User: How can a small protein grip a surface that mixes charged, polar and greasy side chains, when burying a charge without a partner is costly? My target is an OmpR/PhoB-type domain-containing protein from Lentzea, and my design is a 71-residue minibinder.

Target: MREDWVRAPVPHQDLAVRIAMLRARAARYAVPELDASGILRFRARSVVLSPTERALMAELLRRFRGLTSREDLLGRLPTQDGDTSNALHLHIMRLRRRIAPLGLVIKTLWNQGYQLGPASA

Starting binder: DNFFDFPATEENFLWMVEDVLDFFFENGIYDKEVILKEAKREAKKRFPKEFEEVWPKVKKIFEEFYKAYEQ

Predicted starting complex, target first:
């Protein structure tokens, strides 16, 4: 399905329209980037993540827009945090707040894990 | 509406509370008392047989998760 404004030009072969369509497609598939310093970047914005937030984000990014299992995320927590049943949930709540300014959301997949993705319209 | 898919365990209370908060936050609603009221309704819907026992536990989890979000 073509994007809404592209329909207005009559010829879909117009170069400017074609470039706009390719850029819209690329933006739809953009992936956040996390560097070694713990800076998460997405859509020209960035945030600094704590060491624990960085570890969880790295795992979530491995399956961006897909399921990241609870077990995989638990394996990234510090050992002392891994002993509490709600530790992962609390870290995810804090991470949601941290990444929201970038237009990223973490969706809860009950009893399975979490899904990192862009905020939808 | 999967009320028989989720037994009344602490793990499922954690997931339910997170699911409710996730829904309201995604829709731009952050008022604690509004969300807490809806969490109570969801607890009654999802754990109807055990509600009186479950609600105090769910409420405690809600307050912990909400506080973690505010940080």
């Amino acid at each position: 399905m073509r994007e809404d404004w592209v329909r207005a030009p009559v010829p879909h072969q117009d170069l400017a329209v074609r470039i706009a369509m390719l850029r819209a497609r690329a933006a739809r598939y953009a992936v956040p980037e996390l560097d070694a310093s713990g800076i998460l970047r997405f859509r020209a914005r960035s945030v600094v993540l704590s060491p624990t937030e960085r570890a969880l984000m790295a795992e979530l990014l491995r399956r961006f827009r897909g399921l990241t299992s609870r077990e995989d995320l638990l394996g990234r927590l510090p050992t002392q945090d891994g002993d509490t049943s709600n530790a992962l949930h609390l870290h995810i709540m804090r991470l949601r707040r941290r990444i929201a300014p970038l237009g990223l959301v973490i969706k809860t997949l009950w009893n399975q894990g979490y899904q990192l993705g862009p905020a939808s319209a | 509406d999967n009320f028989f898919d989720f037994p009344a365990t602490e793990e499922n209370f954690l997931w339910m509370v997170e699911d409710v908060l996730d829904f309201f936050f995604e829709n731009g609603i952050y008022d604690k008392e509004v969300i807490l009221k809806e969490a109570k309704r969801e607890a009654k819907k999802r754990f109807p047989k055990e509600f009186e026992e479950v609600w105090p536990k769910v409420k405690k989890i809600f307050e912990e998760f909400y506080k973690a979000y505010e940080q």

Reply: It has to match both shape and chemistry. Every structure and outcome here is a model's prediction, and none is a laboratory measurement. Each step mutates the baseline, the best binder so far, beginning with your design, which the model cannot place reliably on the target.

User: Does F6->M + L14->K + W15->V + K45->R make the binder stick better? These lie in its opening loop and first two helices, with no dependable contacts yet.

Reply: No, predicted binding is worse. The placement remains uncertain, so contacts cannot explain why.

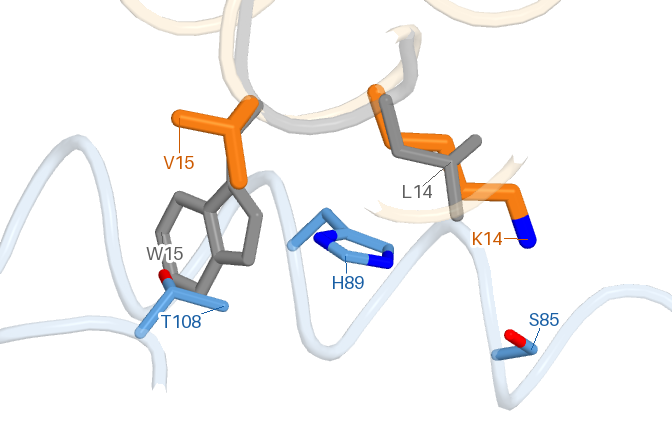
W15->V and L14->K near target S85, H89 and T108, with the old binder laid onto the new pose, old side chains gray, new ones orange and target residues blue. Each close-up shows one of several predicted models, with close polar atoms joined by dashes; a bond that most other predictions lack is treated as absent in the text.

User: Evaluate F6->M + L14->K + D22->S. D22, in helix 1, also has no established partner.

Reply: Predicted affinity increases, and this becomes the baseline. A definite pose emerges: M6 rests on target W110, K14 hydrogen-bonds to target N86 and lies against H89, and S22 hydrogen-bonds to target R96. Lysine plausibly suits this polar patch better than leucine, but M6 and K14 were also in the previous step, so they do not guarantee a gain.

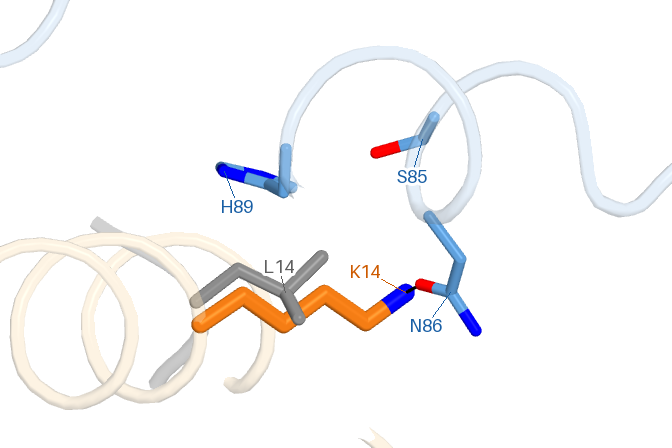
L14->K beside target S85, N86 and H89.

User: What happens with W15->T? This helix 1 tryptophan hydrogen-bonds to target H89 and presses against H89, T108, W110 and N111.

Reply: Modelled binding increases, so T15 is carried forward. It retains only the W110 contact. Perhaps the bulky ring kept the helix from seating comfortably, despite touching more of the target.

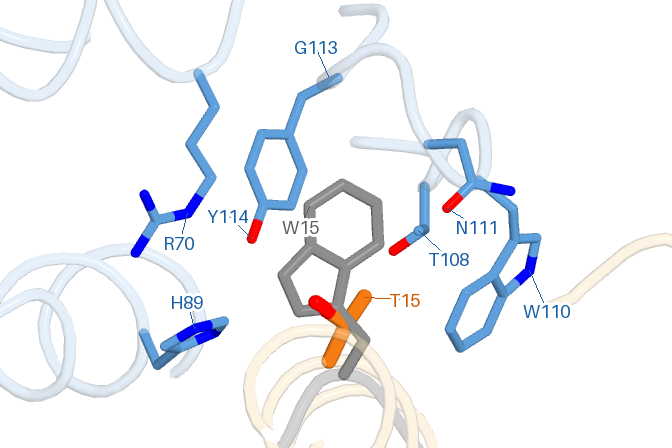
W15->T among target H89, T108, W110 and N111.

User: True or false: N12->R weakens the binder. N12, in helix 1, only grazes target W110 and N111.

Reply: True, it is predicted to be weaker and is dropped. Arginine lies against W110 and hydrogen-bonds to N111, so the contacts do not explain the loss.

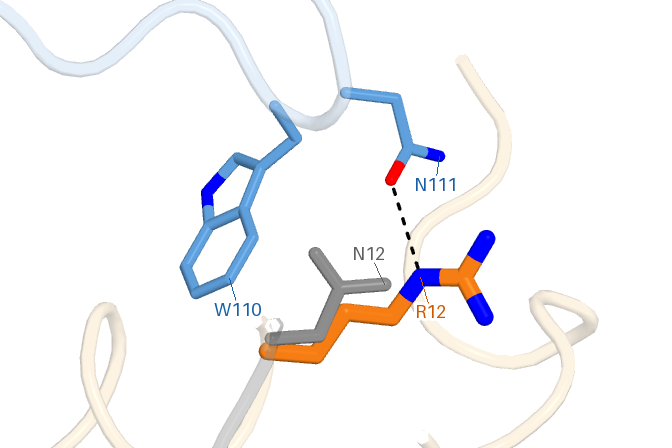
N12->R beside target W110 and N111.

User: Does F3->M + E11->A + K14->R + E18->D help? Loop residue F3 touches target W110. In helix 1, E11 forms a salt bridge with target R70 and hydrogen bonds with S85 and H89, while K14 meets N86 and H89. E18 pairs with target R96, hydrogen-bonds to H89 and Y114, and contacts I92 and M93.

Reply: No, predicted binding is far worse, and the baseline stands. The pose becomes unreliable. Removing E11's carboxylate, with its several partners, is a plausible cause, though the mutations cannot be separated.

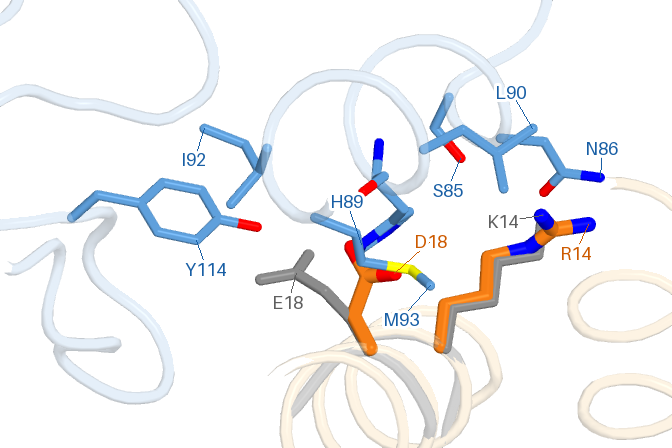
E18->D and K14->R overlaid on the earlier pose, near target N86, H89, M93 and Y114.

User: Evaluate P7->E + K14->M + F25->W + E26->K. Loop residue P7 brushes target N111. Along helix 1, K14 bonds to target N86, F25 rests on M93, and E26 skims R96.

Reply: Computed affinity falls sharply, so none is kept. No clear placement survives. Methionine cannot replace lysine's hydrogen bond, and K26 would put a positive charge near target R96; either could contribute.

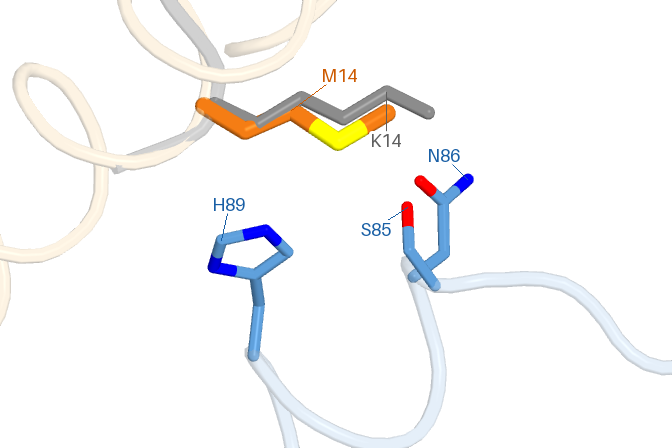
K14->M overlaid on the earlier pose, near target S85, N86 and H89.

User: What happens with E18->A + V34->L? E18 has its salt bridge to target R96 and hydrogen bonds to H89 and Y114. V34, in helix 2, has no lasting target contact.

Reply: Predicted binding increases, and both join the baseline. A18 nestles against target H89 and M93, L34 stays off the interface, and binder K14 gains a salt bridge to target D83. A small nonpolar group may fit here without the cost of burying a charge, although L34 could also contribute.

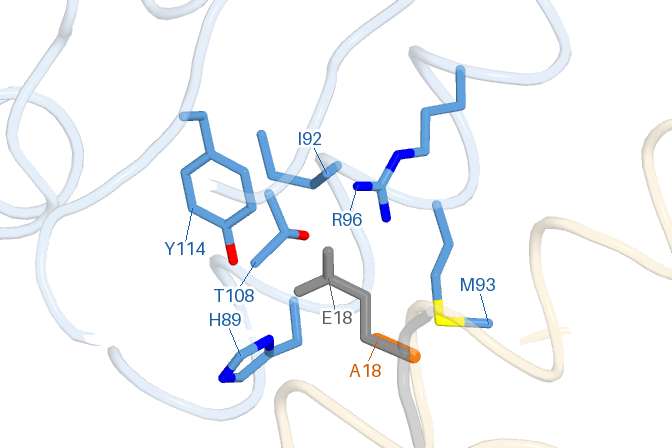
E18->A among target H89, M93, R96 and Y114.

User: True or false: K14->L + L21->Q + F65->W + A68->S weakens the binder. K14 engages target D83, N86 and H89, and L21 touches M93. In helix 3, F65 lies against target N86 and H89, while A68 touches L90 and bonds to R94 through the backbone.

Reply: True, it is predicted to be much weaker and is discarded. The model can no longer position it confidently. Leucine forfeits K14's polar bonds, while Q21 and S68 bring polar groups to greasy contacts, so several explanations compete.

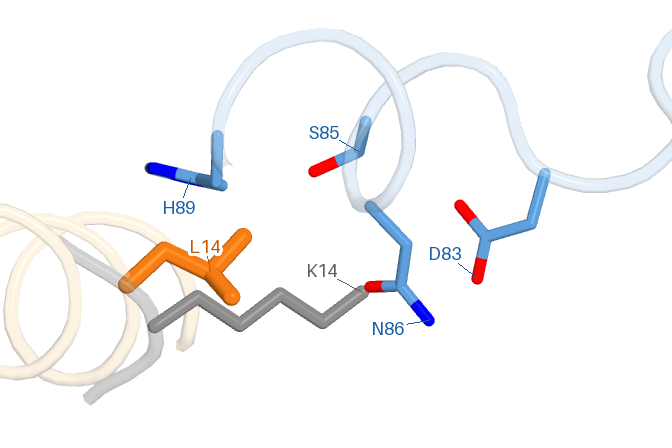
K14->L overlaid on the earlier pose, near target D83, N86 and H89.

User: Does D1->N + F3->P + Y69->F improve binding? Neither loop residue now holds a steady target contact. Y69, in helix 3, lies against target M93 and R94, with a backbone hydrogen bond to R94 and another hydrogen bond to R97.

Reply: No, predicted binding stays roughly where it was, as does the baseline. N1 and P3 find no partners. F69 lies against target M93, R94 and R97 without those hydrogen bonds, suggesting that the ring matters more than the hydroxyl.

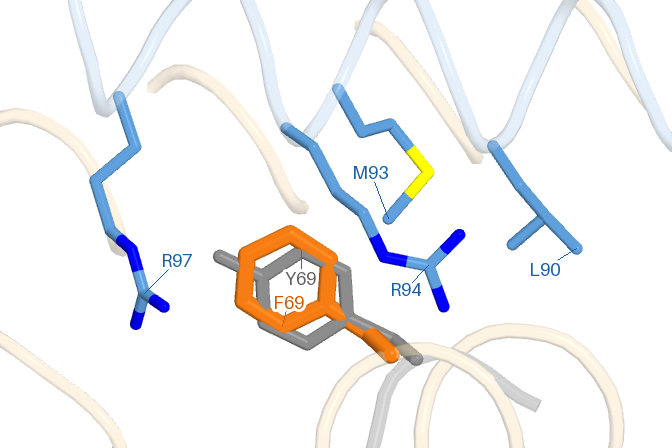
Y69->F beside target M93, R94 and R97.

User: Evaluate T15->M + E26->Q + R46->K. T15 now touches target T108 and W110, E26 leans on R96, and R46, in helix 2, meets W110.

Reply: Modelled affinity decreases, so these are set aside. M15 spreads across target H89, T108, W110, G113 and Y114, Q26 only grazes R96, R97 and A100, and K46 still meets W110. Binder A18 loses target H89. As with tryptophan, bulk at position 15 may displace the helix, though methionine is not tested alone.

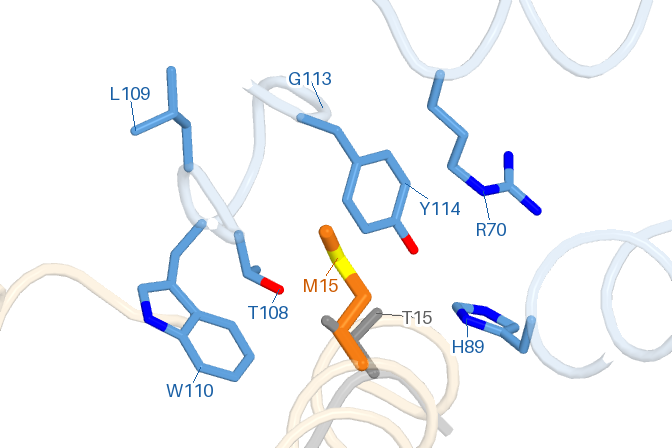
T15->M among target H89, T108, W110 and Y114.

User: What happens with E11->L + S22->A + E26->A, all in helix 1? E11 bonds to target R70, S85 and H89, S22 now just brushes M93 and R96, and E26 touches R96.

Reply: Predicted binding drops steeply, and the baseline holds. The pose is uncertain. Like alanine earlier, leucine cannot supply E11's salt bridge or hydrogen bonds, which points to that carboxylate, although both steps include other mutations.

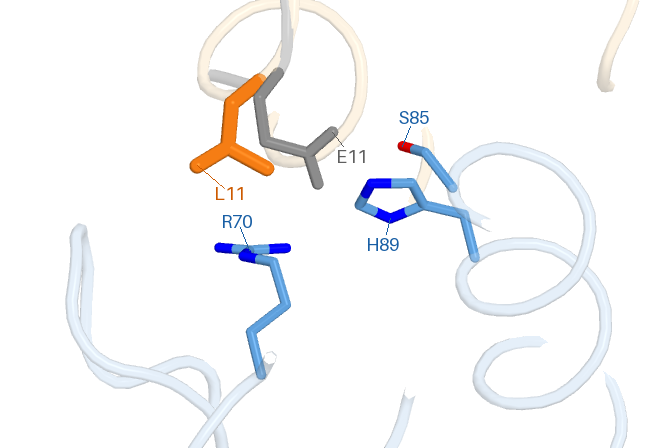
E11->L overlaid on the earlier pose, near target R70, S85 and H89.

User: True or false: D5->H + P7->A + A18->I + E26->Q weakens the binder. In the loop, D5 makes a backbone hydrogen bond to target N111, which P7 skims. A18 sits against target H89 and M93, and E26 against R96.

Reply: True, it is predicted to be far weaker and is not adopted. It has no dependable placement. Branched isoleucine may crowd the space that alanine fills, or the loop mutations may disturb the approach to target N111.

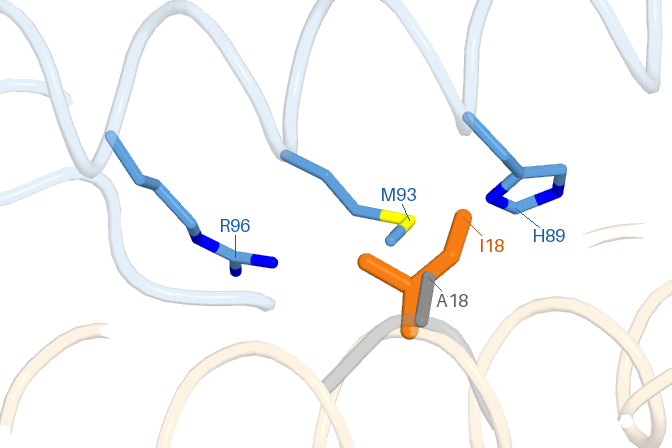
A18->I overlaid on the earlier pose, near target H89, M93 and R96.

User: Does S22->L + A68->Y + Y69->A make it stick better? S22 lightly touches target M93 and R96, A68 meets L90 and R94, and Y69 engages M93, R94 and R97.

Reply: No, computed binding is much worse, leaving the baseline unchanged. The model cannot settle on a pose. Enlarging two small residues while removing the ring at 69 probably spoils the fit to the target helix.

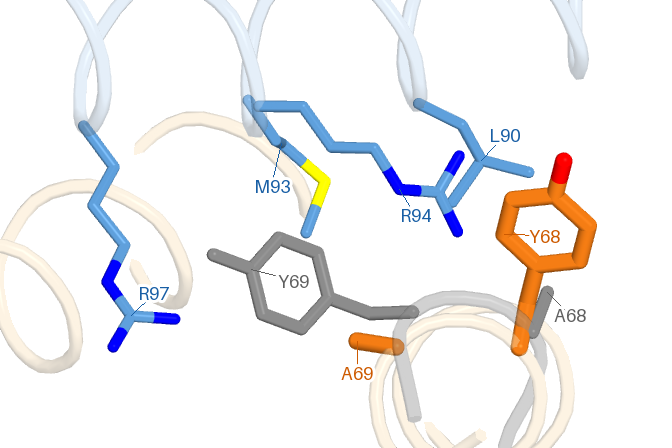
Y69->A and A68->Y overlaid on the earlier pose, near target L90, M93, R94 and R97.

User: Evaluate F3->P alone. This loop phenylalanine has no persistent target contact.

Reply: There is no discernible effect on predicted affinity, so F3 stays. Proline also finds no partner, and binder M16 loses its contact with target W110 at no evident cost. Position 3 seems peripheral in this pose.

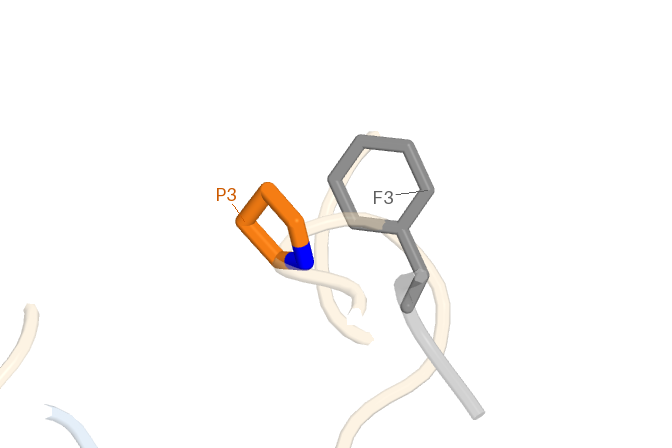
F3->P with the old binder laid onto the new pose and no target residue close enough to draw.

User: What happens with D5->E + M6->Y + E64->D + F65->A? In the loop, D5 bonds to target N111 and M6 rests on W110. In helix 3, E64 grazes target N86, and F65 covers N86 and H89.

Reply: Predicted binding decreases greatly, so the baseline remains. The placement becomes doubtful. Alanine could leave a gap where F65 lies, and tyrosine may fit against target W110 less easily than flexible methionine, but neither is isolated.

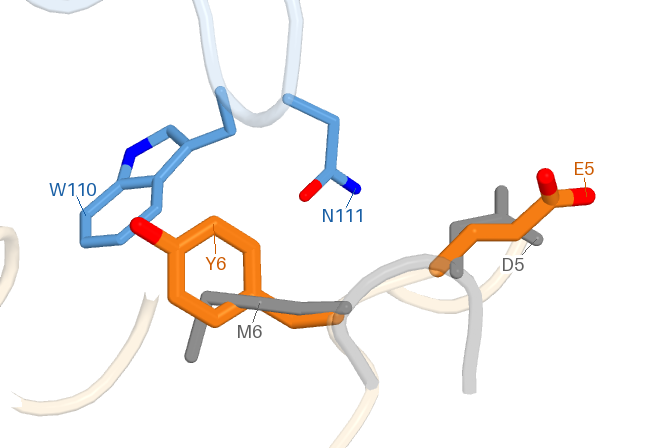
M6->Y and D5->E overlaid on the earlier pose, near target W110 and N111.

User: True or false: D1->N + F23->G + E26->Q + Y69->F weakens the binder. D1 and helix 1's F23 lack steady target contacts, E26 touches target R96, and Y69 engages M93, R94 and R97.

Reply: False, it is predicted to be stronger and becomes the baseline. N1 and G23 stay off the interface, Q26 retains target R96, and F69 lies against M93, R94 and R97. These contacts do not explain the gain. N1 and F69 appeared in a neutral step and Q26 in unfavorable ones, and although G23 is new, nothing isolates it.

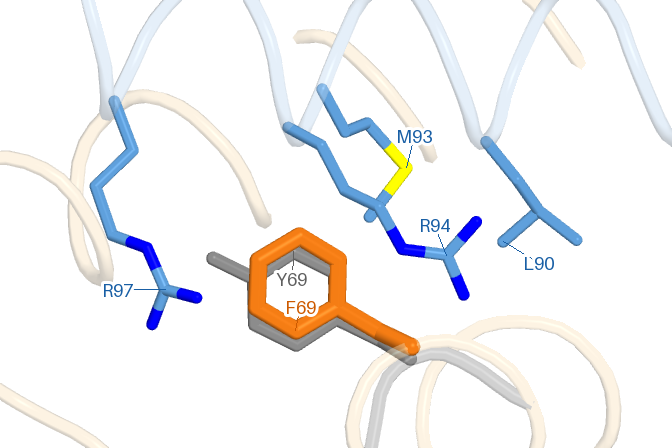
Y69->F beside target L90, M93, R94 and R97.

User: Which design is best overall, and what does this target want?

Reply: That last baseline is best, with a confidently modelled interface and far better predicted binding than the start.

Final binder: NNFFDMPATEENFKTMVADVLSGFFQNGIYDKELILKEAKREAKKRFPKEFEEVWPKVKKIFEEFYKAFEQ

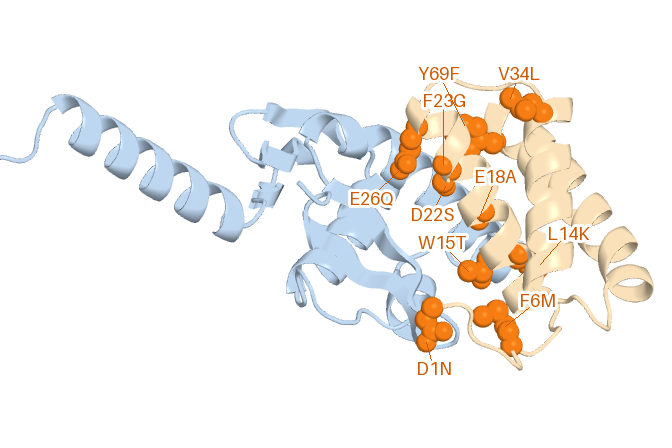
The final complex, target pale blue and binder pale orange, with side chains that differ from the start as orange spheres.

The predictions favor charged partners around a largely nonpolar center. Binder E11 pairs with target R70, K14 with D83, and D19, never varied, with R96. Binder A18, L21, F25 and F69 surround target M93, while F65 and A68 meet L90. Binder M6, N12, T15, M16 and R46 gather around target W110.

They also favor small side chains at binder positions 15, 18, 22 and 68, and rings at 65 and 69. They disfavor arginine at 12, bulk at 15, and replacing E11 or K14, though only the first two rest on single mutations. Above all, they favor fit over extra contacts: threonine at 15 touches less of the target than tryptophan, yet is predicted to bind better.